The target is the addiction module toxin RelE from Bacteroidota.

Target sequence: MNYNVIATHRFEKEIKRLVKKYPSLKTEFSLLIHQLKQSPKKGINIGNNCYKIRLAIASKGKGKSGGARVISYLYNSNETVYLLTVYDKNEKSGLKPNELKEMIENLVLD

Starting binder sequence: MTYEELAKIVEEEIKPQGENAKYLLFYYDEIERKYKAGEEVSEQELRDLHDSIMIFIRFFIEQ

In silico complex, binder last:
């Protein structure tokens, strides 16, 4: 059984901005979306049914600060992966303490 | 969704994107191979790729 993948408005704005800065993310994002339909638990579990997924940026140097991070939320009740936010690791080190919970609360859930 | 419906969208919207859509085209090539060889292509395979293509179109094609 495969999952639906839905991006939030926040995620859509963020990915469009990053792709303008790093065009290679367009191809990496297209691969990720398709992979998540079959592997909805991709990434590192960070609690609250959320996962942190590393997304490569081919035009950047490699290292601890390289790449982008995608935060997903797995909602099993309707078999959907919500893409909550994406950020460049060089611009943002991680989520603030309440940020994850707030993003989940802003979703329209059953 | 049918193979023919997916193929039309790929030809019209995705192939012109070239390298930017290479992973979508990689997955489409396998579906095309199966179809032309008479192998089964499930409705789920078609829908999954179509969904991924629609997201790509929404975010990137009218930029």

All structures and changes in binding described here are computed predictions, not measurements.

## Candidate 1: Y27F

Predicted binding by the Y27F variant surpasses that of the starting design, the first baseline. On the binder's second helix, either ring rests against target L31 and H34. The contacts do not explain the gain, though a ring without a hydroxyl may be easier to bury beside leucine. Y27F is carried forward.

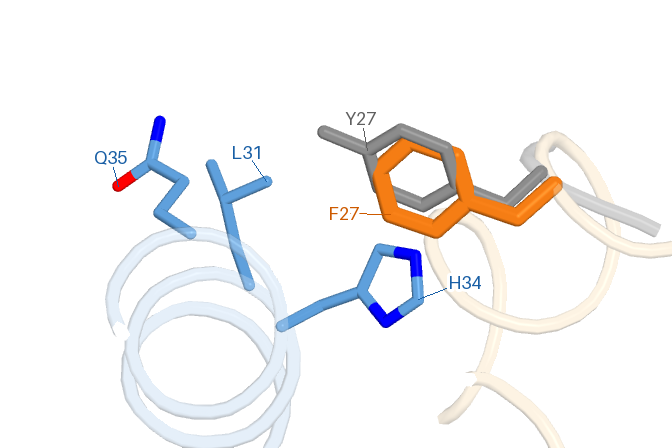
Y27F beside target L31, H34 and Q35, with the old side chain gray, the new one orange and target residues blue. Throughout, dashed lines are the polar contacts of just the one model drawn; the discussion ignores those that don't recur across predictions.

## Candidate 2: L49H and S52T

With L49H and S52T introduced in the third helix, predicted affinity holds steady. Binder position 49 loses contact with target H34, while position 52 trades a hydrogen bond to H34 for packing against target I33. These and other contact shifts may offset one another. The baseline stays.

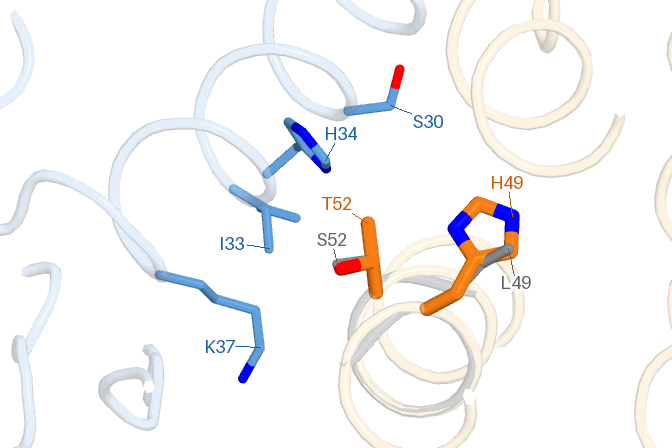
L49H and S52T near target I33 and H34.

## Candidate 3: N20T and I55A

For N20T with I55A, the prediction is a steep decline from the baseline. Binder N20 had touched target K26 and made a backbone hydrogen bond to T27, while binder I55 covered target I33. The variant cannot be placed reliably. Alanine may leave a hydrophobic gap, but the two effects cannot be separated.

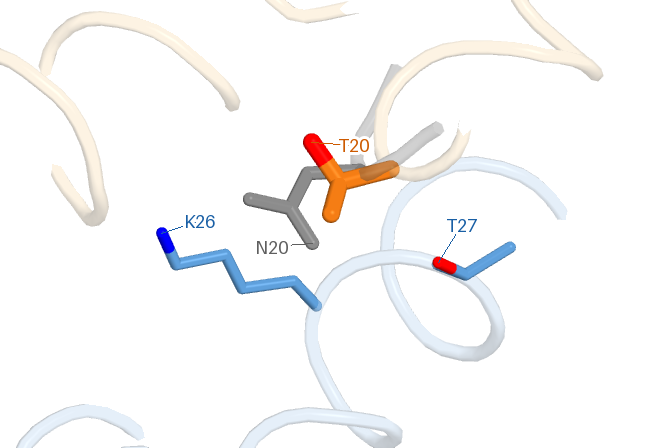
N20T near target K26 and T27.

## Candidate 4: Y23F and Q63E

Computed binding by the Y23F, Q63E variant trails the baseline by a wide margin. In the baseline, binder Y23 lies against target T27 and L31, and the terminal Q63 has no lasting partner. With no dependable model of the new complex, neither the lost hydroxyl nor the added charge can be blamed.

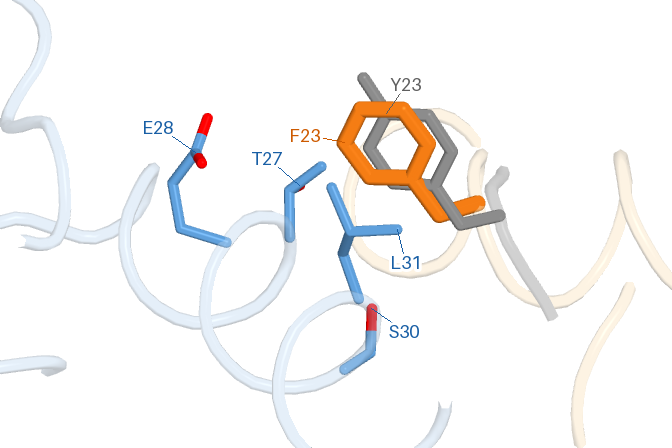
Y23F near target T27, S30 and L31.

## Candidate 5: N20D and F27R

With N20D and F27R introduced, expected affinity falls. Binder position 20, beside target K26, gains a negative charge, and the ring that met target L31 and H34 becomes a flexible cation. Arginine may suit that leucine poorly, but the binding geometry is uncertain and neither mutation is isolated.

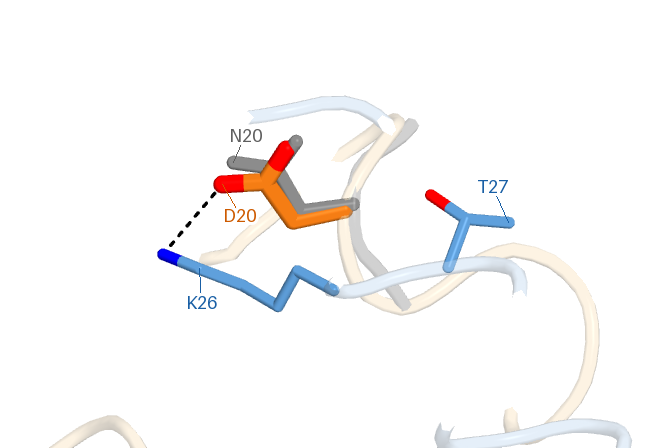
N20D near target K26 and T27.

## Candidate 6: F27H

The prediction for F27H is a large drop from the baseline. No trustworthy arrangement of the complex emerges. Histidine is smaller and more polar than phenylalanine, so the surface formed by target L31 and H34 appears to favor a nonpolar ring.

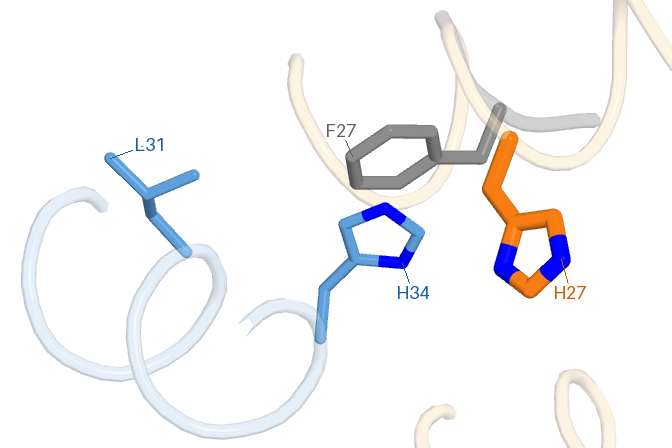
F27H near target L31 and H34.

## Candidate 7: I55M

Modelled binding by the I55M variant exceeds that of the baseline. From the third helix, isoleucine reaches only target I33, whereas methionine also reaches V5 and F29. Its longer, unbranched chain probably follows this hydrophobic surface more closely. I55M joins Y27F in the baseline.

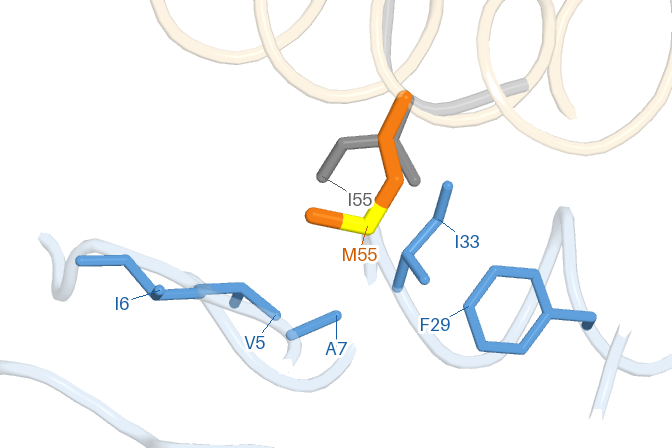
I55M near target V5, F29 and I33.

## Candidate 8: F27Y

With F27Y introduced, predicted affinity falls. The restored tyrosine still meets target L31 and H34, while the salt bridge from binder D48 to target K37 disappears. Together with candidate 1, this suggests that the hydroxyl is unfavorable in both backgrounds.

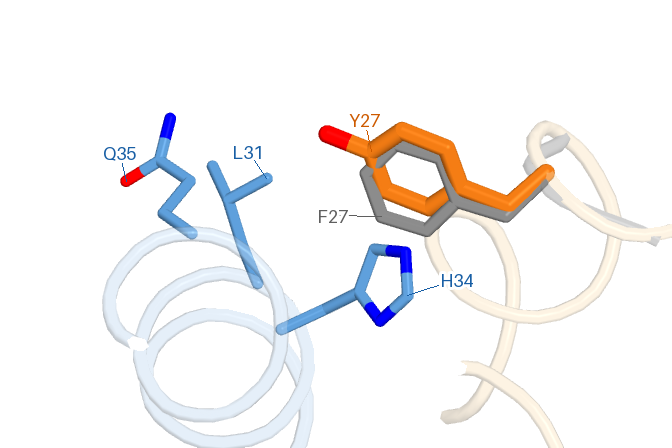
F27Y near target L31, H34 and Q35.

## Candidate 9: F60H

For F60H, the computed result is a sharp decline from the baseline. Binder F60, late in the third helix, nestles among target I15, V19, K26 and F29. The variant's position is unresolved, but a polar imidazole is plausibly a poor substitute in this largely hydrophobic pocket.

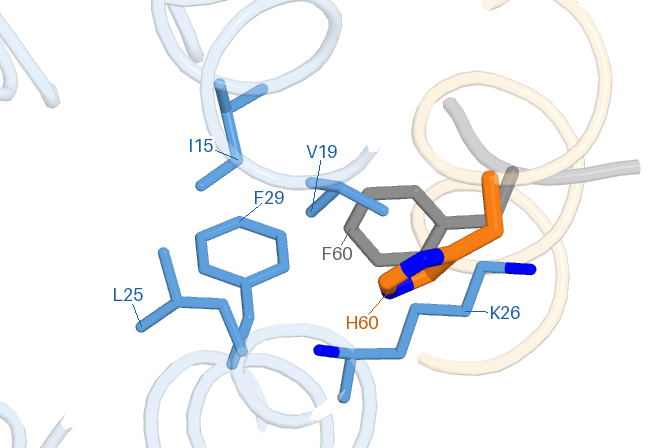
F60H, overlaid on the baseline pose, near target I15, V19, K26 and F29.

## Candidate 10: D48F and S52Q

Predicted binding by the D48F, S52Q variant lags far behind the baseline. Binder D48 had formed a hydrogen bond to target N2 and a salt bridge with K37, while binder S52 touched target I33 and hydrogen-bonded to H34. Phenylalanine can replace neither of aspartate's bonds, although glutamine may also contribute, and the new contacts are unknown.

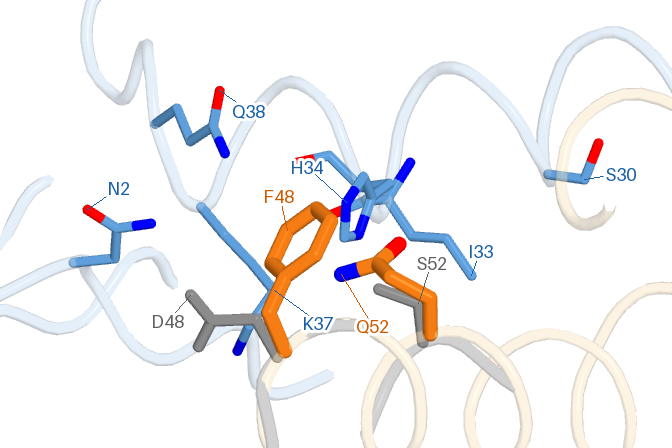
D48F and S52Q, overlaid on the baseline pose, near target N2, I33, H34 and K37.

## Candidate 11: D48W

D48W brings a large predicted decline from the baseline. The complex is again poorly defined, but this time position 48 changes alone. Losing the carboxylate that engages target N2 and K37 is a likely cause, possibly compounded by tryptophan's bulk.

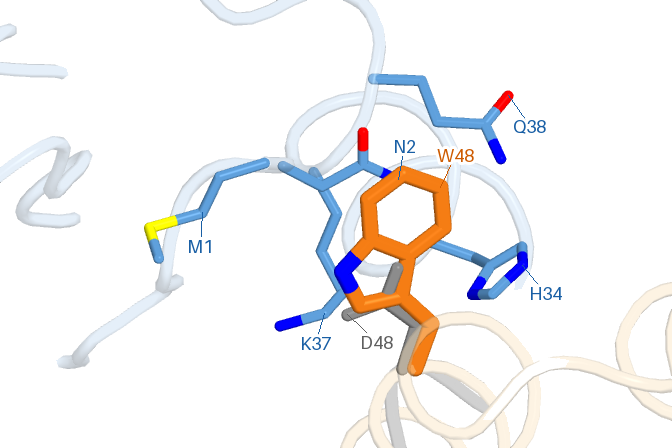
D48W, overlaid on the baseline pose, near target N2 and K37.

## Candidate 12: N20D and Y23V

With N20D and Y23V introduced, modelled affinity rises. Binder D20 keeps its contact with target K26 and adds a salt bridge to it. Binder V23 retains target T27 and L31 and also meets S30. Charge pairing and compact packing may outweigh contacts lost elsewhere, though neither mutation can take sole credit. Both enter the baseline, and the result casts suspicion on F27R in candidate 5.

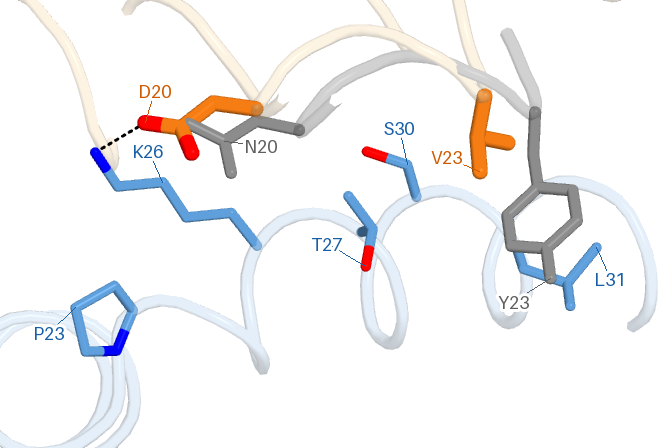
N20D and Y23V near target K26, T27, S30 and L31.

## Candidate 13: L24N

Expected binding by the L24N variant trails that of the baseline. On the second helix, leucine's packing against target S30 gives way to a hydrogen bond with target H34. The new bond probably fails to repay the lost packing and the cost of stripping water from an amide.

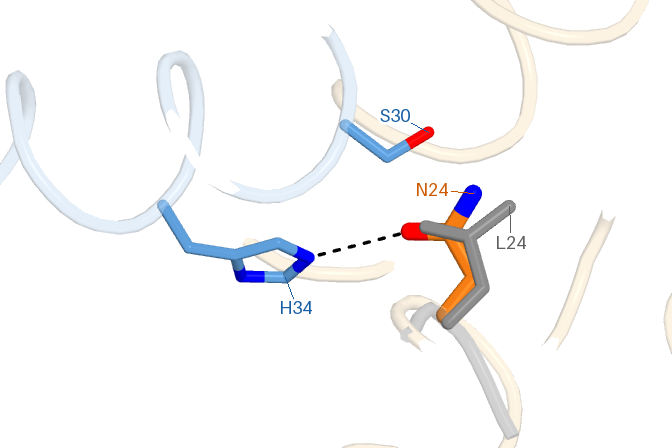
L24N near target S30 and H34.

## Candidate 14: D20P

With D20P introduced, computed affinity falls steeply. Proline still touches target K26 but cannot form the salt bridge. Its constrained backbone may also disturb the binder's second helix.

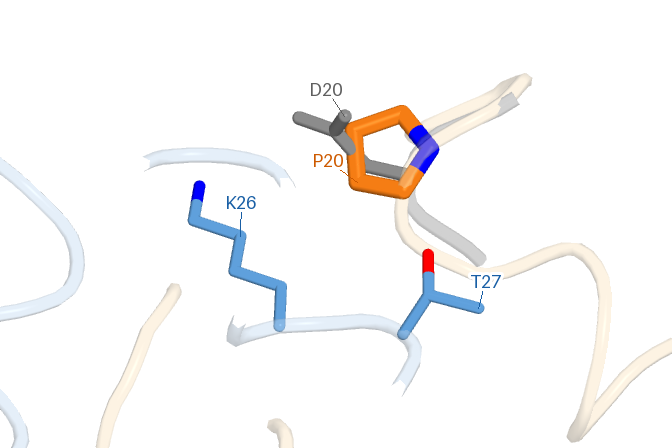
D20P near target K26 and T27.

## Candidate 15: F59L

For F59L, the prediction shows no real departure from the baseline. In the third helix, leucine keeps the ring's contacts with target E12, I15 and F29 and loses A7. A smaller hydrophobic side chain thus seems sufficient, but the baseline retains F59.

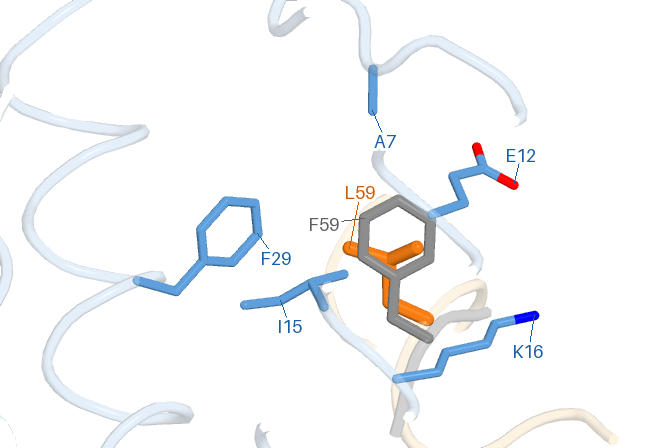
F59L near target A7, E12, I15 and F29.

## Candidate 16: D20H

Predicted binding by the D20H variant falls short of the baseline. Like proline, histidine stays against target K26 without a salt bridge. The shared loss points to the value of the negative charge, and proline's larger penalty is consistent with an added backbone cost.

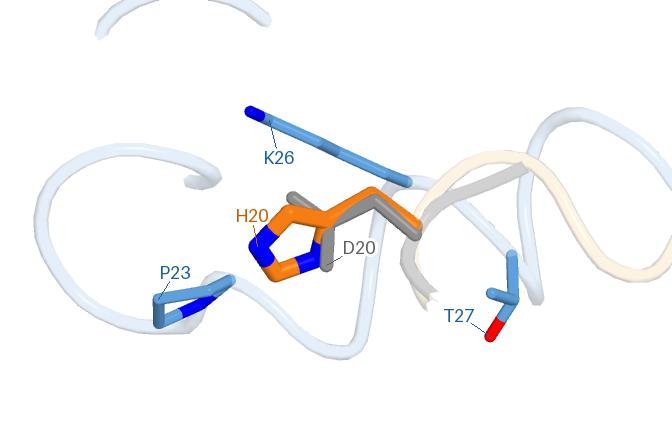
D20H near target P23, K26 and T27.

## Candidate 17: L24M

With L24M introduced, expected affinity drops. Methionine preserves the contact with target S30, and binder L49 and S52 even gain contacts with target H34, so the contacts do not account for the decline. Leucine's branched, less flexible shape may fit better.

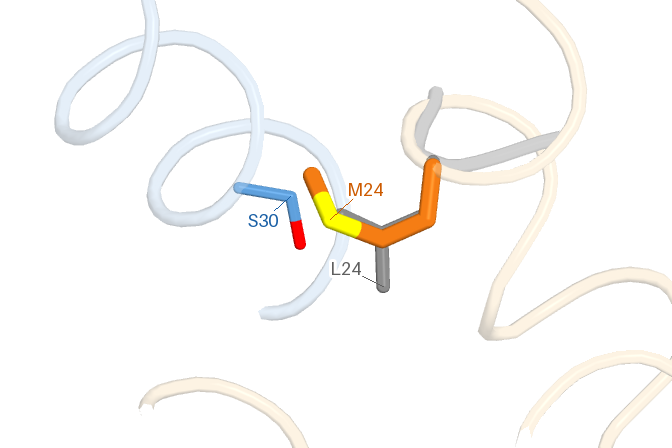
L24M near target S30.

## Candidate 18: S52I

For S52I, the prediction is an improvement over the baseline. Serine now only grazes target I33 and K37, whereas isoleucine sits against target S30, I33 and H34. The larger nonpolar side chain probably fills space between the binder's third helix and the target helix. S52I is carried forward.

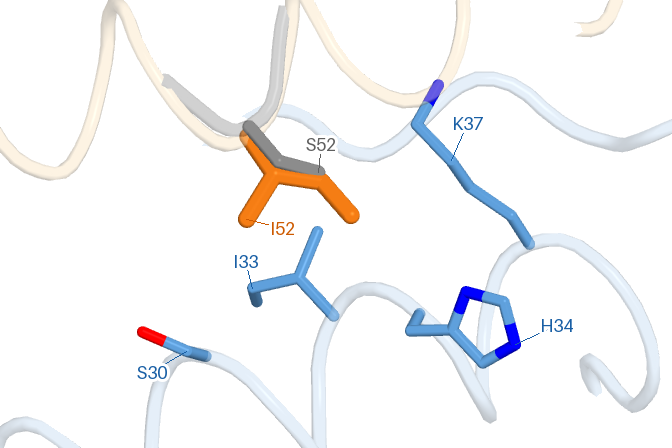
S52I near target S30, I33, H34 and K37.

## Candidate 19: M55Y

Modelled binding by the M55Y variant resembles that of the baseline. Tyrosine keeps target F29, exchanges I33 for A7, and hydrogen-bonds to the backbone of target V5 and A7. The polar gains may balance the lost packing on I33. The baseline keeps M55.

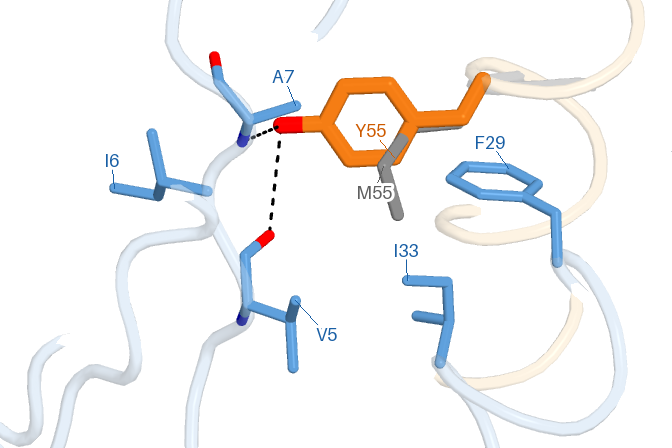
M55Y near target V5, A7, F29 and I33.

## The resulting design

Candidate 18 is the best overall. It carries N20D, Y23V, Y27F, S52I and I55M, and its predicted binding is far better than that of the start, with a confidently modelled interface.

Final binder sequence: MTYEELAKIVEEEIKPQGEDAKVLLFFYDEIERKYKAGEEVSEQELRDLHDIIMMFIRFFIEQ

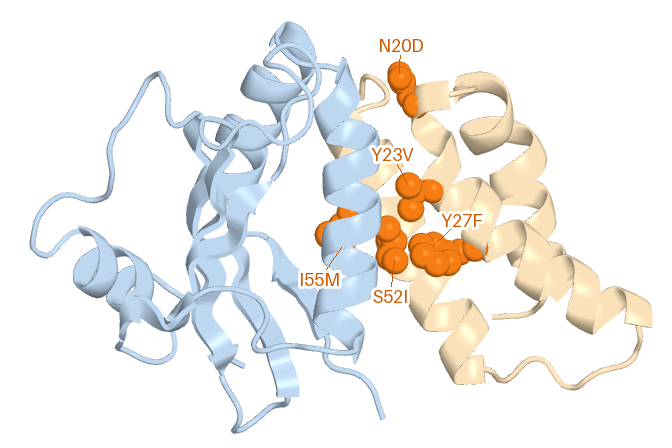
The final complex, with the target pale blue, the binder pale orange and side chains that differ from the start as orange spheres.

The predictions favor a hydrophobic center flanked by complementary charges. On the binder's third helix, F60 occupies the pocket around target I15, V19 and F29, and position 59 accepts phenylalanine or leucine. Position 55 favors the reach of methionine or tyrosine toward target F29, and position 52 favors isoleucine against target S30, I33 and H34. On the second helix, binder L24 and F27 are preferred against target S30 and H34, while V23 is supported only in combination with D20.

Around this center, the models favor aspartate at binder positions 20 and 48, facing target K26 and K37. Binder D51 and R58 also form salt bridges, with target K37 and E12 respectively, although neither is varied.

The predictions argue against giving up the charge at binder position 20 or 48, placing histidine at 60, adding polarity at 27, or exchanging L24 for asparagine or methionine.